A loop glutamate of the DUF427 domain-containing protein from Streptomyces marks the site considered here, with side chains from two loops of the starting nanobody (VHH) resting against it. All structures and outcomes below come from a structural model and, however plausible, have not been verified by experiment.

Target sequence: MAQEHTITIDRTGEHVRVVHDGQVLAESNRPLVLRETGCPPRYYLPAEDVRLDLLTPSGTHTYCPFKGTASYWSLPNAADAVWAYPDPKPEVAGIKDHLCFYDVEVLQPDEPAGAWQCDWHDRHGQTDRFA

Starting nanobody sequence: QVQLVESGGGLVQPGGSLRLSCAASGFTYRAISMGWFRQDPGKEREFVAALDISDGSTAYADSVKGRFTISRDNAKNTLYLQMNNPKPEDTAVYYCARLEAEVSGTTVRFSFYWGQGTQVTVSS

This is the structural model for those sequences.
Amino acid sequence: MAQEHTITIDRTGEHVRVVHDGQVLAESNRPLVLRETGCPPRYYLPAEDVRLDLLTPSGTHTYCPFKGTASYWSLPNAADAVWAYPDPKPEVAGIKDHLCFYDVEVLQPDEPAGAWQCDWHDRHGQTDRFA
Amino acid sequence: QVQLVESGGGLVQPGGSLRLSCAASGFTYRAISMGWFRQDPGKEREFVAALDISDGSTAYADSVKGRFTISRDNAKNTLYLQMNNPKPEDTAVYYCARLEAEVSGTTVRFSFYWGQGTQVTVSS
């Protein structure tokens, strides 16, 4: 029985920032926004806009049938909270050289005050959907 | 309709070997990959191995790397999983999967097809 799943990837001019424990880990005005069935929008930030020196590489790898094999990094108190697809499947090749953080702050002028980020204690990537 | 039929499951001793087969028929459109997943009762389905149809590249879960090998016989439309040196933790129902895709502009629509599964039991 077929299950349908869609992915849309758009580069936007949105200004986004990732802050963890008061530290800016990434900031970009050229994110890719990945929209996927059953998932909230995910912001993929160019690797050159990310403070990779502040991330702790993880030995965790997961396979997404749509995107390929993900590699992970951890934050203090947030295991595997950052991921990337170093060799993404051709259908989603645009996410190569981008990192995705579980929680991202959108700094558009009309961003509602108090717009919620995900709960740190329960955050996971979309690849768990197929495990 | 796409149909996937797994076979070759059964009881195997640790350190032995088993080969699973998945016969595929009724294709509608382009396959981008085929693969194997497994599931313990009460748990979510877990990725095991995948094979990209276009370039033949493979991916494996860390837990099976070096022990399992995915392959395909295009002439027979059959996908294989060679399970060498199985461990008790490899006991599960194994499902064959086929992924088809349609690209339209910036949108990719995937269709994911599953077989009915074949039981593998590794004795302890």

Numbering is sequential along each chain and follows no antibody scheme. The glutamate is target E91, flanked by binder I32 in CDR1 and V108 in CDR3. Binder T106, V108, F110 and F112 form backbone hydrogen bonds with target I9, I7, H5 and Q3, pairing CDR3 with a target strand. Binder F47, A50 and A59 surround target Y63, while L99 and F112 cover target P65 and F66. Each step changes the incumbent, the best design so far, and is compared with it.

When V103Y is introduced into the starting design, predicted binding declines. This CDR3 valine only grazes target E91, and with tyrosine the model cannot place the binder reliably. The ring may be too bulky here, but there are no dependable contacts to show it. Valine stays.

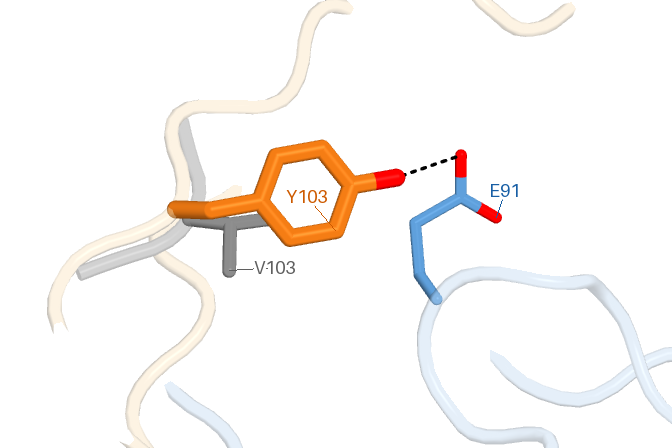
V103Y beside target E91, with the old side chain gray, the new one orange and target residues blue, as in all close-ups. Here and below, any dashes link polar atoms that lie close in one sampled model; the description keeps to bonds found in a majority of the models.

Once A101F is introduced, the modelled interaction weakens. Binder A101, also in CDR3, lies at the fringe of target E91, and the phenylalanine variant has no well-defined binding mode. Limited room is a possible cause, and the change is dropped.

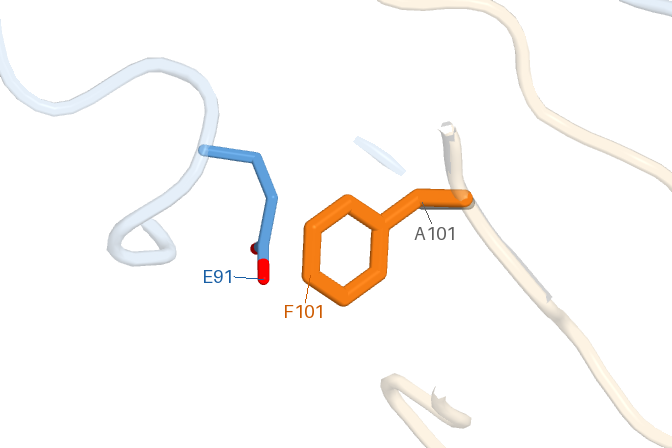
A101F near target E91.

Introducing F112M is expected to raise binding substantially. Methionine keeps this CDR3 position's backbone hydrogen bond to target Q3 and its packing against P65 and F66, but gives up the contact with F130. The contacts alone do not explain the gain, although a flexible hydrophobic chain may fit this surface better than a rigid ring. The F112M design becomes the incumbent.

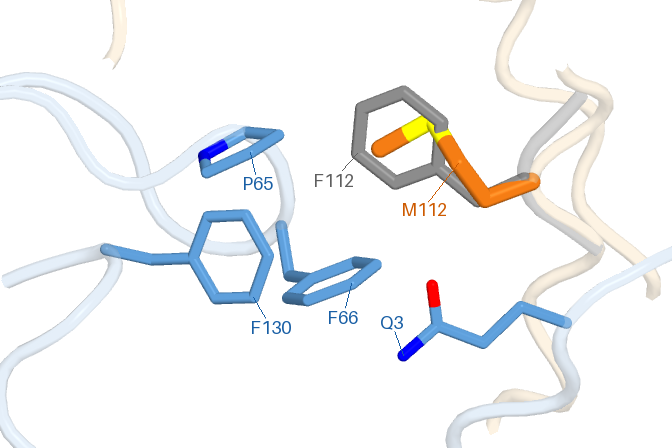
F112M with target Q3, P65, F66 and F130.

With A101Q, predicted binding deteriorates sharply relative to the incumbent. Alanine's marginal contact with target E91 again gives way to an uncertain placement of the binder. Since both an aromatic and a polar replacement fare poorly, size is the likelier constraint. Alanine is retained.

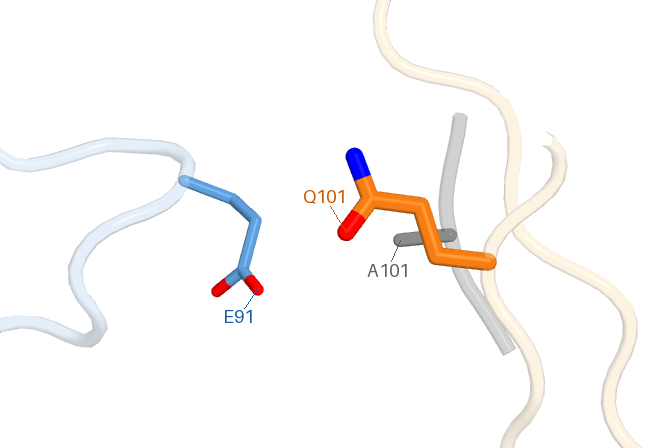
A101Q near target E91.

For S33N, the model's call is far worse. The CDR1 serine lightly touches target Y63 and K89, and asparagine hydrogen-bonds to both, while binder M112 loses its packing against target F66. The longer side chain may gain its bonds by displacing the binder from a better hydrophobic fit. Serine stays.

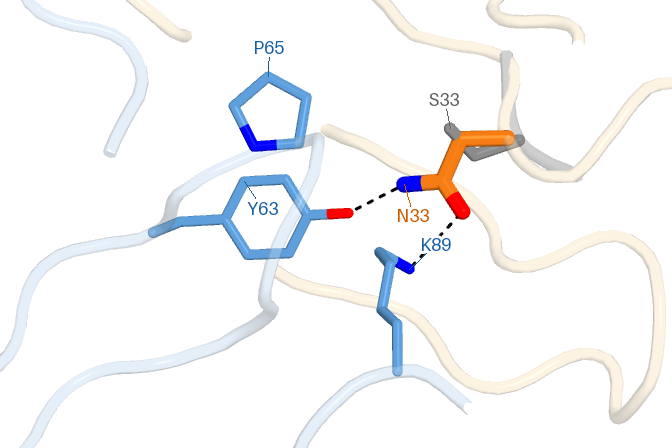
S33N with target Y63, P65 and K89.

The predicted outcome of S54R is a gain of affinity. Serine at this CDR2 position makes no lasting target contact, whereas arginine reaches far enough to lie against P90 and form a salt bridge with E91. Binder A101 also settles against E91. These additions apparently outweigh the nearby positive charge of target K89, and S54R joins F112M in the incumbent.

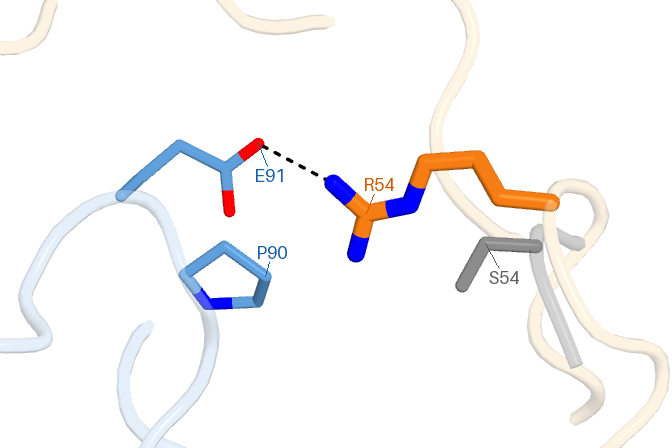
S54R with target P90 and E91.

When V108T is introduced, predicted binding holds steady. Threonine, similar in shape to valine, preserves the backbone pairing with target I7 and the packing against E91. It adds a hydrogen bond to the E91 backbone, and binder T106 gains one to target D10. Such bonds may only repay the cost of shedding water, and the change is not adopted.

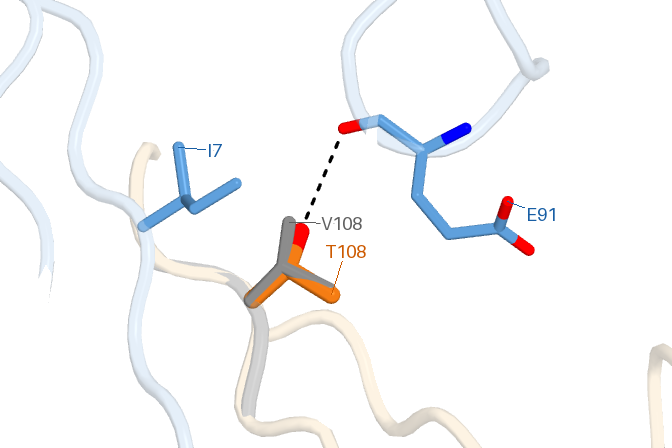
V108T with target I7 and E91.

Once S111T is introduced, the modelled interaction persists essentially unaltered. The CDR3 serine skims target A2 and Q3, and threonine extends this loose contact to E4. Binder W114 gains a backbone hydrogen bond with target M1, but a chain terminus is often too mobile to contribute much. The incumbent stands.

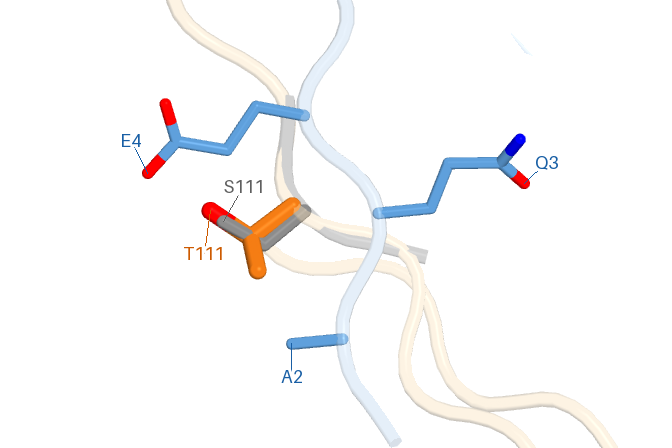
S111T with target A2, Q3 and E4.

Introducing A59D is expected to leave binding intact. Aspartate at this CDR2 position rests against target Y63 as alanine does, and binder R54 is no longer close to the like charge of target K89. The position seems to tolerate a small charged group without benefiting from it, so alanine is kept.

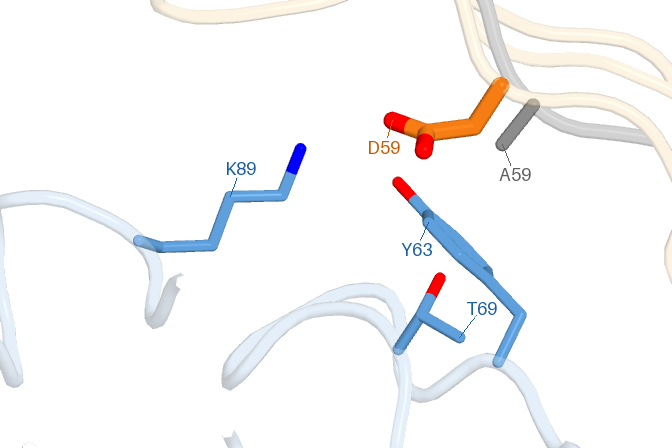
A59D with target Y63, T69 and K89.

With F110Y, predicted binding remains about the same. Both CDR3 rings lie against target H5, I7 and F66, and the backbone hydrogen bond to H5 survives, although tyrosine loses the contact with E91. The shared aromatic ring probably supplies what matters. Phenylalanine stays.

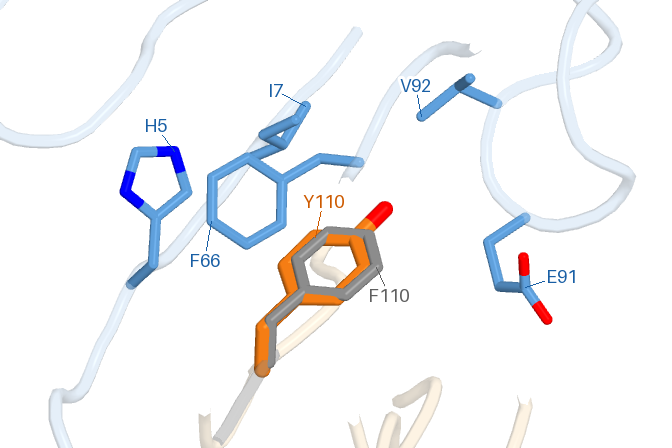
F110Y with target H5, I7, F66, E91 and V92.

For A59P, the computed call is worse. Proline still contacts target Y63, but binder A101 no longer packs against target E91. Because aspartate is tolerated here, the likely cause is proline's constrained backbone and missing amide hydrogen, which could distort the end of CDR2. The change is discarded.

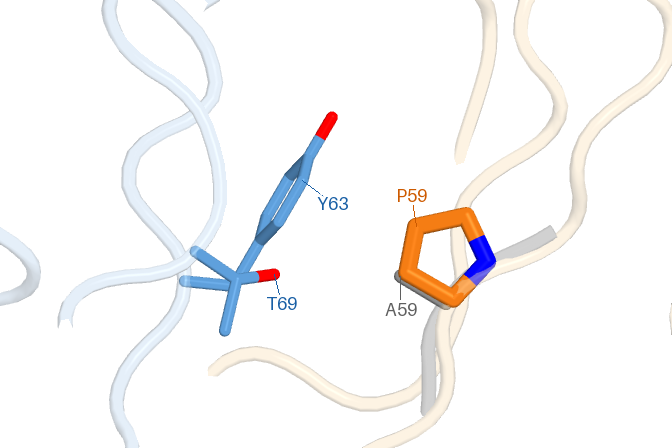
A59P with target Y63 and T69.

The predicted outcome of R54A is a large loss of affinity. Like the original serine, alanine has no stable contact with the target. The salt bridge to E91, the packing against P90 and the contact between binder A101 and E91 all disappear. Removing the like charge near target K89 does not compensate, which supports the inference that arginine's reach and charge are valuable. Arginine is retained.

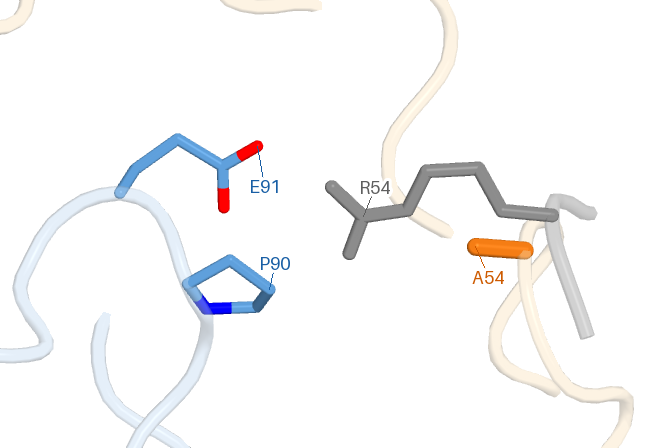
R54A with target P90 and E91.

When I32N is introduced, predicted binding declines. Isoleucine in CDR1 packs against target E91, whereas asparagine hydrogen-bonds to E91 and K89. Binder S33 also gains a bond to K89, but binder F110 loses contact with E91. Nonpolar cover of the glutamate's carbon chain may be worth more than polar bonds that compete with water. Isoleucine stays.

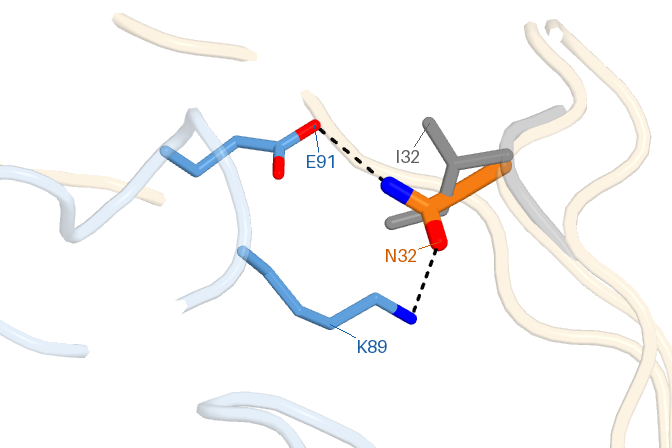
I32N with target K89 and E91.

Once T106Q is introduced, the modelled interaction is little changed. Threonine's backbone hydrogen bond with target I9 is lost, and glutamine only brushes I7, T8, I9 and D10. This end of the strand pairing thus appears forgiving. The change is not carried forward.

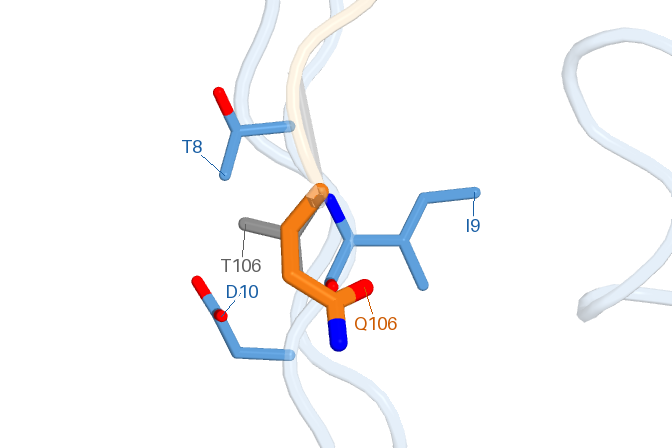
T106Q with target T8, I9 and D10.

Introducing D52F is expected to lower binding steeply. The CDR2 aspartate makes only slight contact with target K89, and the phenylalanine variant cannot be positioned with confidence. Added bulk or the loss of a negative charge near the lysine could be responsible, and this step cannot separate them. Aspartate is kept.

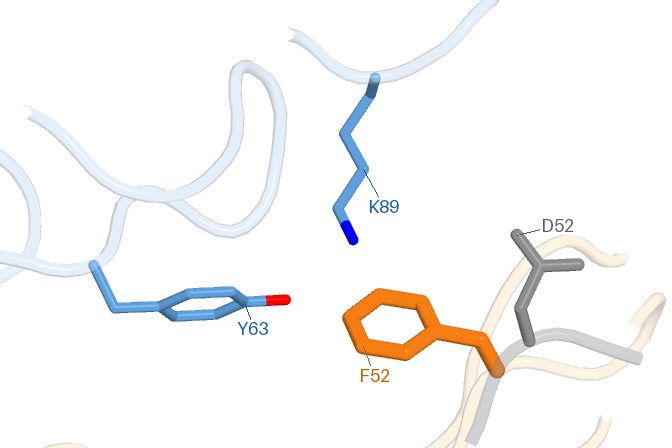
D52F with target Y63 and K89.

The best design overall carries F112M and S54R. Its interface is modelled with confidence, and its predicted binding is far better than that of the start.

Final nanobody sequence: QVQLVESGGGLVQPGGSLRLSCAASGFTYRAISMGWFRQDPGKEREFVAALDIRDGSTAYADSVKGRFTISRDNAKNTLYLQMNNPKPEDTAVYYCARLEAEVSGTTVRFSMYWGQGTQVTVSS

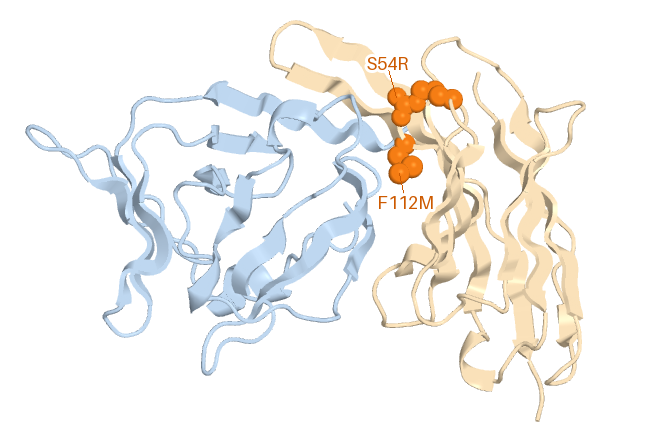
The final complex, with the target pale blue, the binder pale orange and the side chains that differ from the start as orange spheres.

The predictions favor a binder whose CDR3 pairs with the target strand from Q3 to I9 and covers the neighboring hydrophobic surface. This means an aromatic ring at binder position 110 against target H5, I7 and F66, leucine at 99 over P65 and F66, and methionine in preference to phenylalanine at 112 beside P65. Around target E91, they favor arginine at binder position 54 for the salt bridge, nonpolar isoleucine at 32 and a small alanine at 101. Binder F47, A50 and A59 supply the packing around target Y63.

Binder positions 106, 108 and 111 accept the polar replacements tried, without predicted benefit. The changes to avoid are larger side chains at the lightly contacting positions 33, 52, 101 and 103, proline at 59, a short residue at 54, and asparagine at 32, where extra hydrogen bonds do not appear to make up for lost packing.